Q: What are the two sequences?

A: The target is a DUF4440 domain-containing protein from Actinomycetes: MPINDAKSLHAAWAERFNAKDLDGMLELFEQDAVFVPQPGAPTTGGETRQALSGFLELGLPINLEVRHLYLAGDVALAVADWSIAGTAADGSQVDMAGTTADVLRRGNDGWKFAIDNPLGTA

The starting design is a 64-residue minibinder: SNAAFDAELIKELKAEIKELERQISEMEKNGLVQKYHMDYLELQLSLIKAKKELKEAEARLAAQ

Co-folded model of the target and the binder:
């Protein structure tokens, strides 16, 4: 289902993450989208899929909230705060967090990530 | 024997867990978690896996 409002993209993505819907998460990325799971280490395609699968393997939900969104026509810059925190299945405590610097773009199929950069200031 | 194998595996897993916990703590103390975020994720996933394997090996040994 297309995302018709740039402000809704992150919530839709987080919902799919929390449902462990990797294909659904990738549907919200442009075909040539760049994902930056680590500063200076951009990924595309299969590498992006593999990196996202690693975050899902933690087995914990994400909390993802847009702090700022700057809309310029069909392009938006988004700053969103996220955390993946809780008790993993083995009892280990996990507390991972960051603030994104994302580029969103509106196309024929709605708004999608052109660049998903979860550690934007690092 | 299966018991001897599991006893040795438990010893090895405990050592691995201690080392993983040390590495995770060092990254946290030195502010390296975001800079090496994928390495940090891999350590956390390895720790989860090792602790699961340890519980399973301990349960097998206790059942003997």
């Amino acid at each position: 289902m297309p995302i018709n409002d740039a402000k809704s993209l992150h919530a839709a993505w987080a919902e799919r993450f929390n449902a462990k819907d990797l294909d659904g998460m990738l549907e919200l990325f442009e075909q040539d989208a760049v994902f930056v799971p680590q500063p200076g280490a951009p990924t595309t395609g299969g590498e992006t899929r593999q990196a996202l699968s690693g975050f899902l393997e933690l087995g914990l939900p994400i909390n993802l909230e847009v702090r700022h969104l700057y809309l310029a026509g069909d392009v938006a810059l988004a700053v969103a705060d996220w955390s993946i925190a809780g008790t993993a299945a083995d009892g280990s405590q996990v507390d991972m967090a960051g603030t994104t610097a994302d580029v969103l773009r509106r196309g024929n199929d709605g708004w999608k990530f052109a660049i998903d950069n979860p550690l934007g200031t690092a | 024997s299966n018991a001897a194998f599991d006893a040795e595996l438990i010893k090895e897993l405990k050592a691995e867990i201690k080392e993983l916990e040390r590495q995770i703590s060092e990254m946290e103390k030195n502010g390296l978690v975001q800079k090496y975020h994928m390495d940090y994720l891999e350590l956390q996933l390895s720790l989860i896996k090792a602790k699961k394997e340890l519980k399973e090996a301990e349960a097998r040994l206790a059942a003997q």

All structures and binding effects here are computed, not measured.

Q: Where does the binder sit?

A: Its second helix and the preceding loop cover a largely hydrophobic patch, including target F55, L58, W82, M96 and L119. Target Q38, D90 and S92 offer polar groups nearby. Each trial mutates the template, meaning the best design so far.

Q: Binder D39, in helix 2, grazes target Q38. Does D39→S bind more tightly than the template?

A: No, it is predicted to bind far less tightly, with no reliable pose. So light a contact doesn't explain that; aspartate may stabilize the start of the helix.

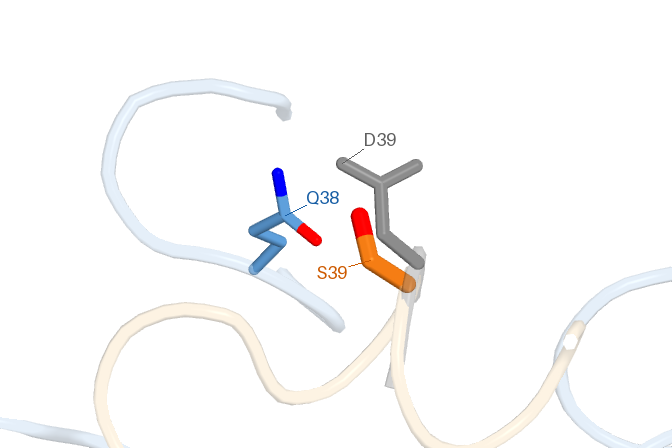
D39→S beside target Q38, with the old side chain gray, the new one orange and target residues blue. In every panel, a dashed line is a polar contact in that particular model; some don't hold up in repeat predictions, and the text doesn't count them.

Q: Binder Y36, in the loop, also brushes target Q38. What does Y36→G do to complex formation?

A: It is predicted to be strongly disfavored, and placement becomes uncertain. Glycine may make the loop too flexible.

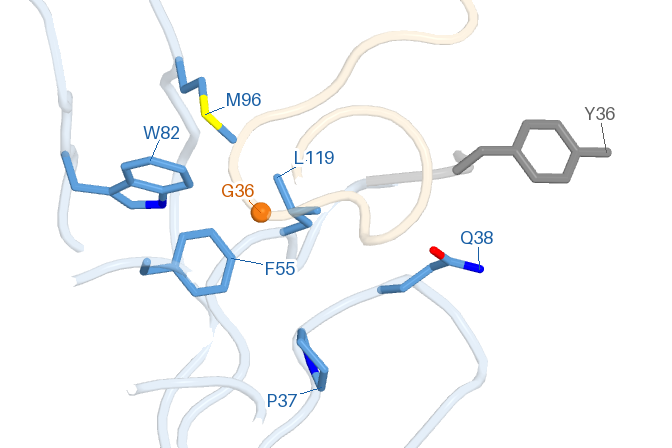
Y36→G with target P37, Q38 and F55.

Q: Binder L41, in helix 2, rests on target G54, F55, L58 and M96. How should L41→F rank?

A: Far below the template in the predictions, without a dependable pose. The rigid ring may not fit where leucine does.

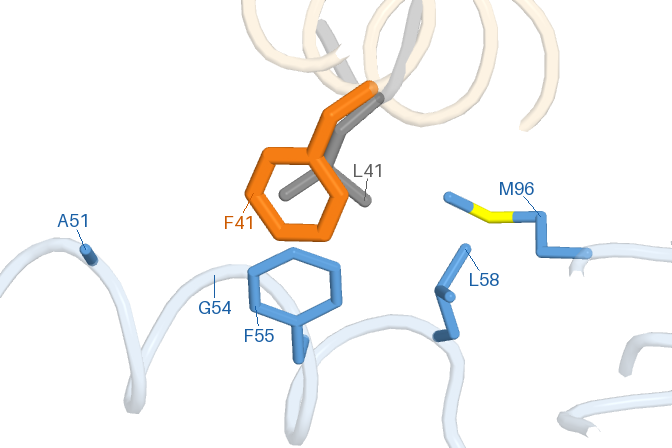
L41→F with target G54, F55, L58 and M96.

Q: Binder L47, in helix 2, just reaches target D90 and S92. How is binding affected by L47→W?

A: Very negatively, by prediction, and no convincing complex emerges. The slight original contacts leave the cause unclear.

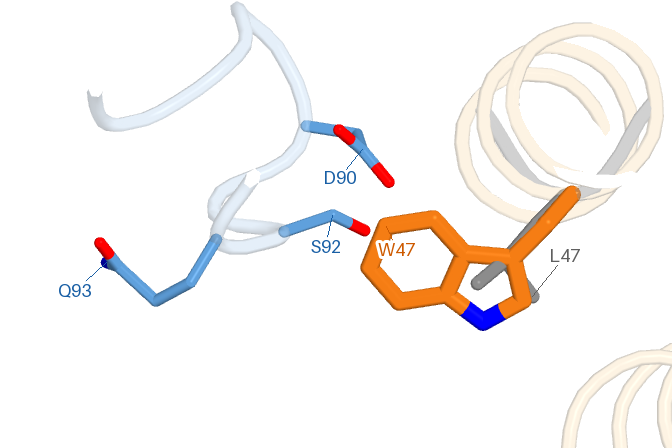
L47→W near target D90 and S92.

Q: Binder Q44, in helix 2, skims target L58, Q93 and V94. Does Q44→R improve or worsen binding?

A: It greatly improves predicted binding and becomes the template. Arginine hydrogen-bonds to target S92 and the Q93 backbone and lies against V94. Elsewhere, binder K51 gains a salt bridge to target D90, while binder L41 loses touch with target M96. Arginine's reach and hydrogen-bond donors probably suit this strand's exposed oxygens.

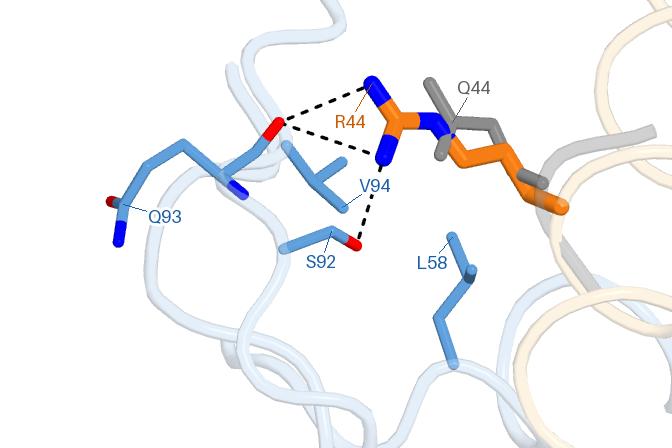
Q44→R with target S92, Q93 and V94.

Q: Binder K35, in the loop, lightly touches target Q38 and P39. What does K35→N do to the strength of the complex?

A: It is predicted to weaken it sharply, leaving the pose unresolved. Those faint contacts offer no explanation.

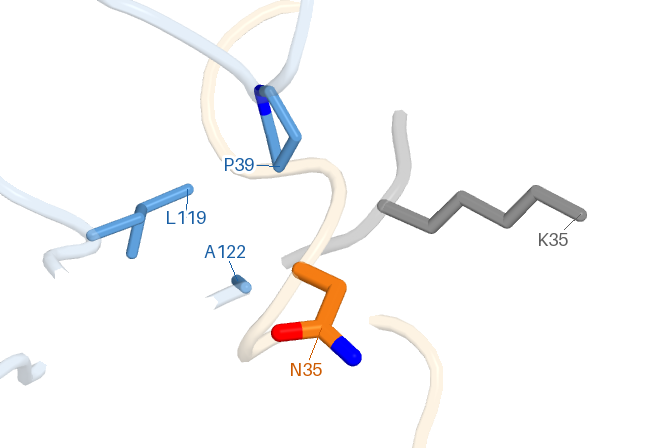
K35→N near target P39, L119 and A122.

Q: Binder L45, in helix 2, lies against target G54, E57 and L58. Does L45→W bind more tightly?

A: No, much less tightly in the model, with no trustworthy placement. Tryptophan may be too bulky against the target helix.

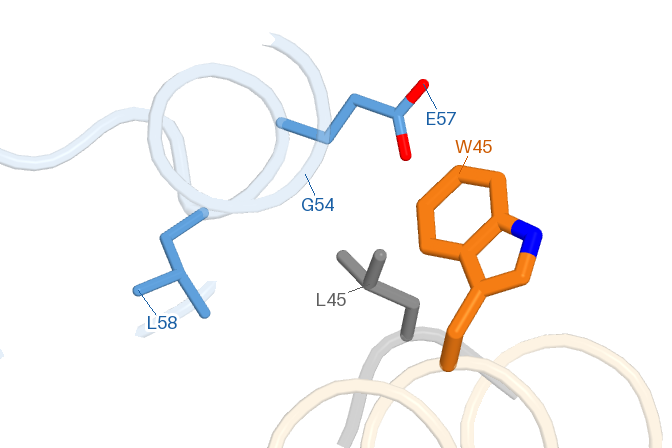
L45→W with target G54, E57 and L58.

Q: Binder L41 now contacts target G54, F55 and L58. What is expected of L41→M for complex formation?

A: It is heavily disfavored in the prediction, and the pose is uncertain. Methionine is hydrophobic too, so leucine's branched shape may matter.

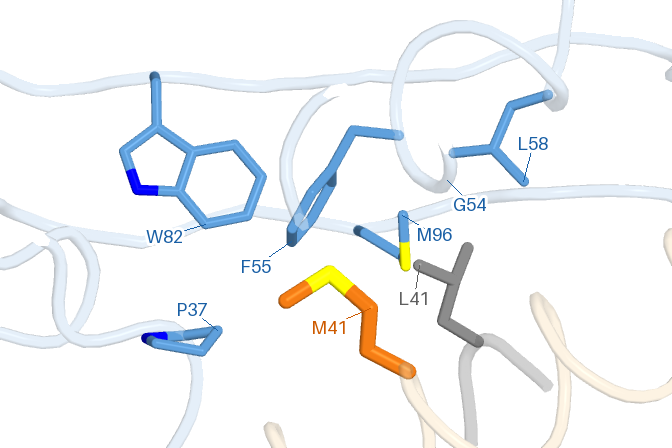
L41→M with target G54, F55 and L58.

Q: Binder R44 hydrogen-bonds to target S92 and Q93 and touches V94. Where does R44→Y rank?

A: Far below the template, with no reliable computed pose. A stiff ring with one hydroxyl probably cannot reproduce arginine's bonds.

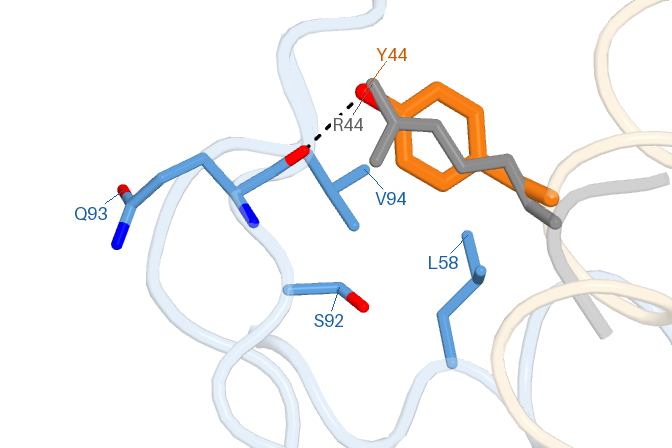
R44→Y with target S92, Q93 and V94.

Q: How does L41→N affect binding, replacing the leucine against target G54, F55 and L58?

A: The predicted effect is strongly negative, with no settled placement. Asparagine branches like leucine, but its polar amide probably suits this nonpolar surface poorly.

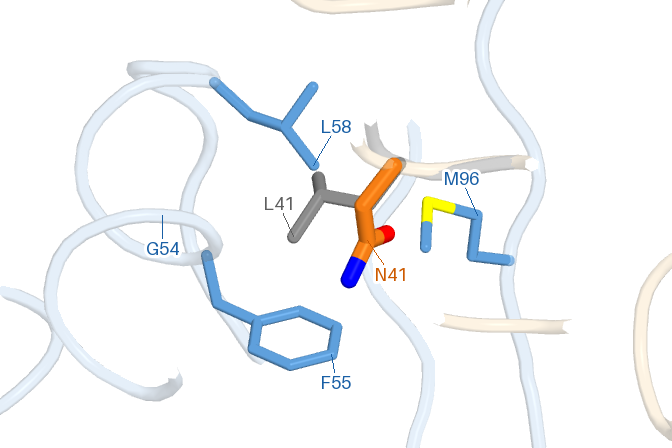
L41→N with target G54, F55 and L58.

Q: Binder Q34, in the loop, hydrogen-bonds to the target A97 backbone and leans on L119. Does Q34→E improve or worsen binding?

A: It worsens predicted binding greatly, and the pose is in doubt. Glutamate keeps the shape but adds charge and loses the amide donor, which may supply that bond.

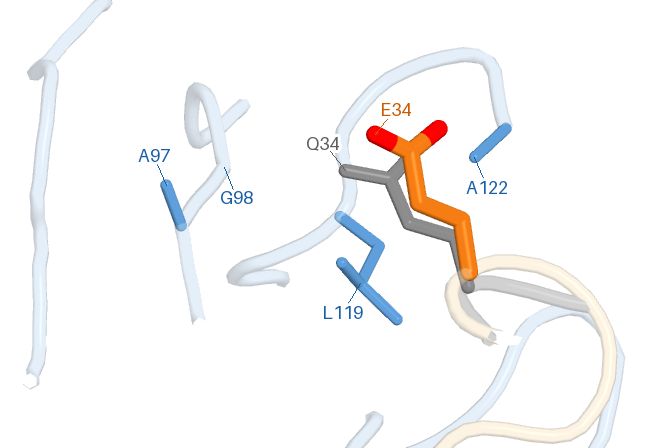
Q34→E with target A97 and L119.

Q: What does L45→Y, at the leucine touching target G54, E57 and L58, do to the complex?

A: It is expected to weaken it severely, and no dependable pose appears. As with tryptophan, an aromatic ring may crowd the two helices.

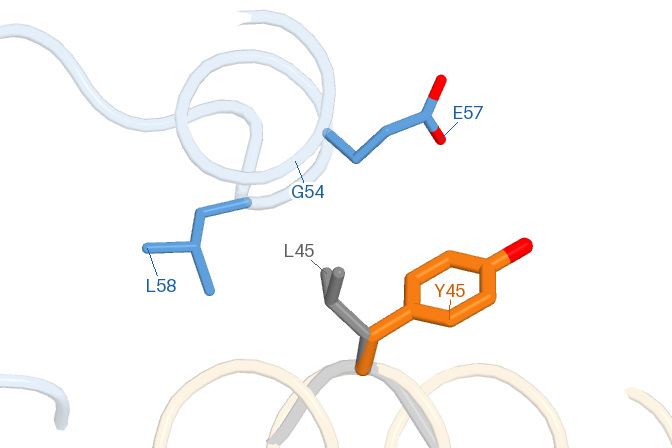
L45→Y with target G54, E57 and L58.

Q: Binder L47 now grazes only target D90. Does L47→I bind more tightly?

A: No, it is predicted to bind less tightly. The light D90 contact persists, so contacts don't explain it. Isoleucine's lower helix propensity might.

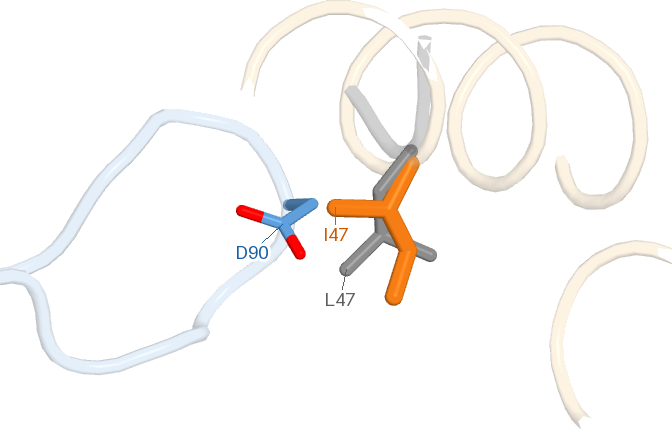
L47→I beside target D90.

Q: Binder H37, in helix 2, hydrogen-bonds to the target P37 backbone and, through its own backbone, to target Q38. It also nestles against target Q38, F55, W82, M96 and L119. How does H37→S affect complex formation?

A: It is predicted to be disfavored. Serine keeps only the bond to target P37, and is probably too small to fill the pocket.

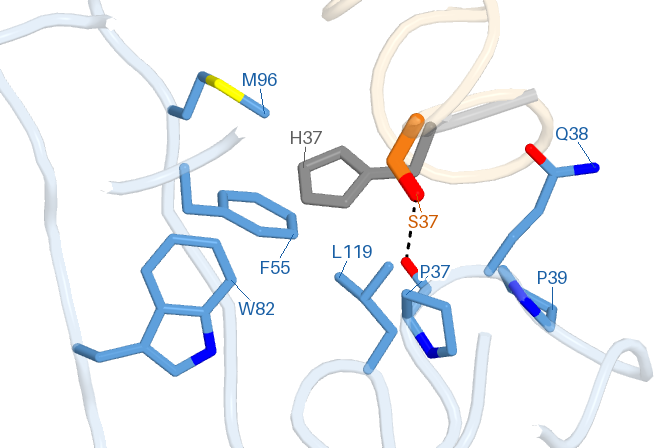
H37→S with target P37, F55, W82, M96 and L119.

Q: How should H37→K, replacing that same pocket histidine, rank?

A: Far below the template by prediction, with its placement unresolved. Burying a charge among hydrophobic side chains is probably costly.

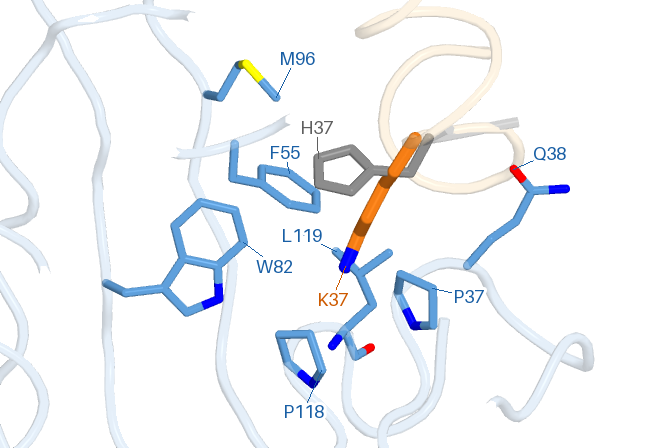
H37→K with target F55, W82, M96 and L119.

Q: How is binding affected by Q34→Y, at the glutamine contacting target A97 and L119?

A: Very negatively, the model predicts. Tyrosine keeps both contacts and adds packing against A97, but binder H37 loses its bond to target P37 and its contacts with W82 and M96. The ring may unseat histidine from the pocket.

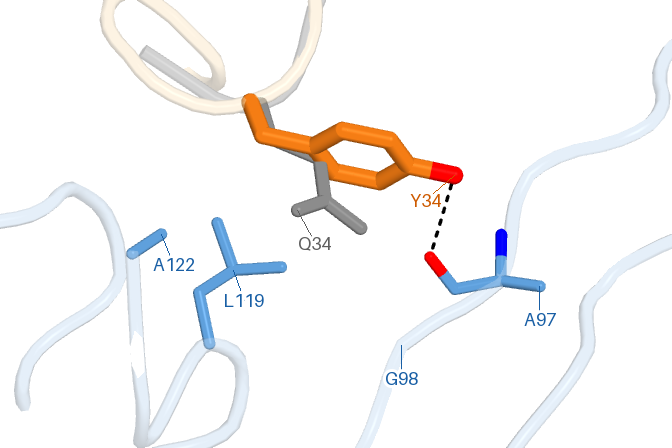
Q34→Y with target A97, G98 and L119.

Q: Does H37→M, at the histidine bonded to target P37 and lying among F55, W82, M96 and L119, improve or worsen binding?

A: It greatly improves predicted binding and becomes the template. Methionine gives up the P37 bond and the packing against target Q38, but keeps the backbone bond to Q38 and all four hydrophobic contacts. A flexible, nonpolar side chain apparently suits this pocket better than a polar ring.

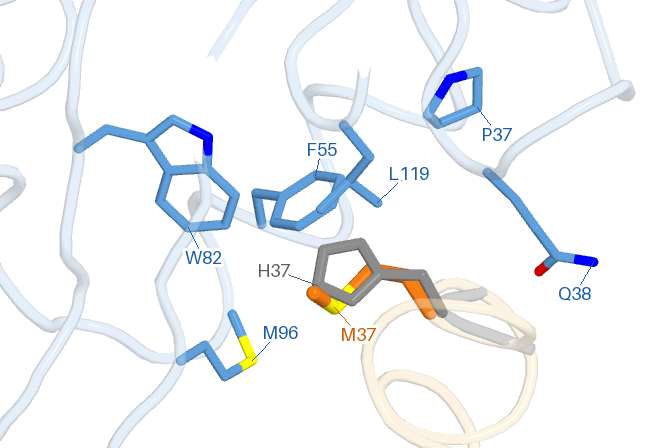
H37→M with target F55, W82, M96 and L119.

Q: What does L41→K, at the leucine on target G54, F55 and L58, do to the strength of the complex?

A: It is predicted to weaken it. Lysine touches the same three residues, presumably through its hydrocarbon stem, but lacks leucine's branching and brings charge to a nonpolar surface.

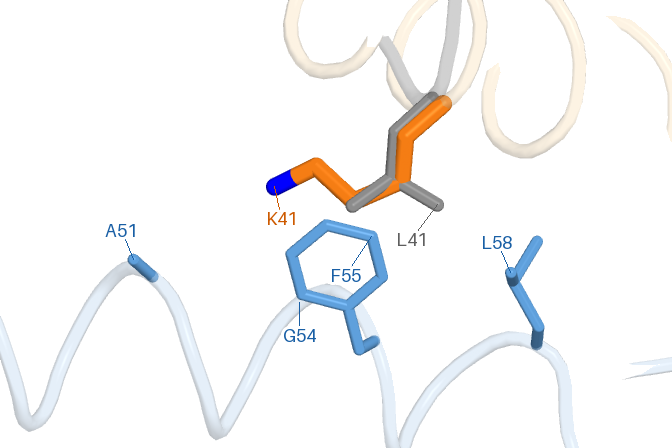
L41→K with target G54, F55 and L58.

Q: Which design comes out best?

A: The one carrying H37→M + Q44→R, which has a confidently modelled interface and far better predicted binding than the start: SNAAFDAELIKELKAEIKELERQISEMEKNGLVQKYMMDYLELRLSLIKAKKELKEAEARLAAQ

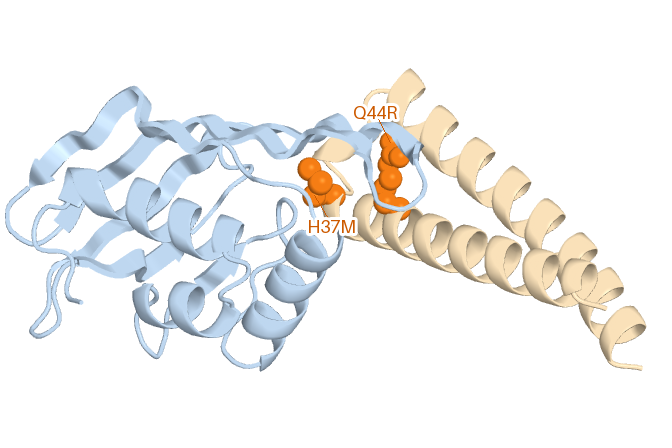
The final complex, with the target pale blue, the binder pale orange and the H37→M + Q44→R side chains as orange spheres.

Q: What does this target want from a binder?

A: The predictions favor a hydrophobic center with polar anchors on either side. At binder position 37, they prefer methionine for the pocket of target F55, W82, M96 and L119, over histidine, small serine or charged lysine. Against the target helix carrying G54 and L58, they favor leucine at 41 and 45. Aromatic rings fare badly at both, as do methionine, asparagine and, less severely, lysine at 41.

For anchors, they favor glutamine at 34, bonded to the target A97 backbone, and arginine at 44, reaching target S92 and Q93. Tyrosine is disfavored at both, and glutamate at 34. Binder M38, Y40, I48 and the K51 salt bridge also contribute contacts, though no trial varies them.

Finally, the predictions favor keeping binder K35, Y36, D39 and L47. They hardly touch the target, yet every replacement tried lowers predicted binding.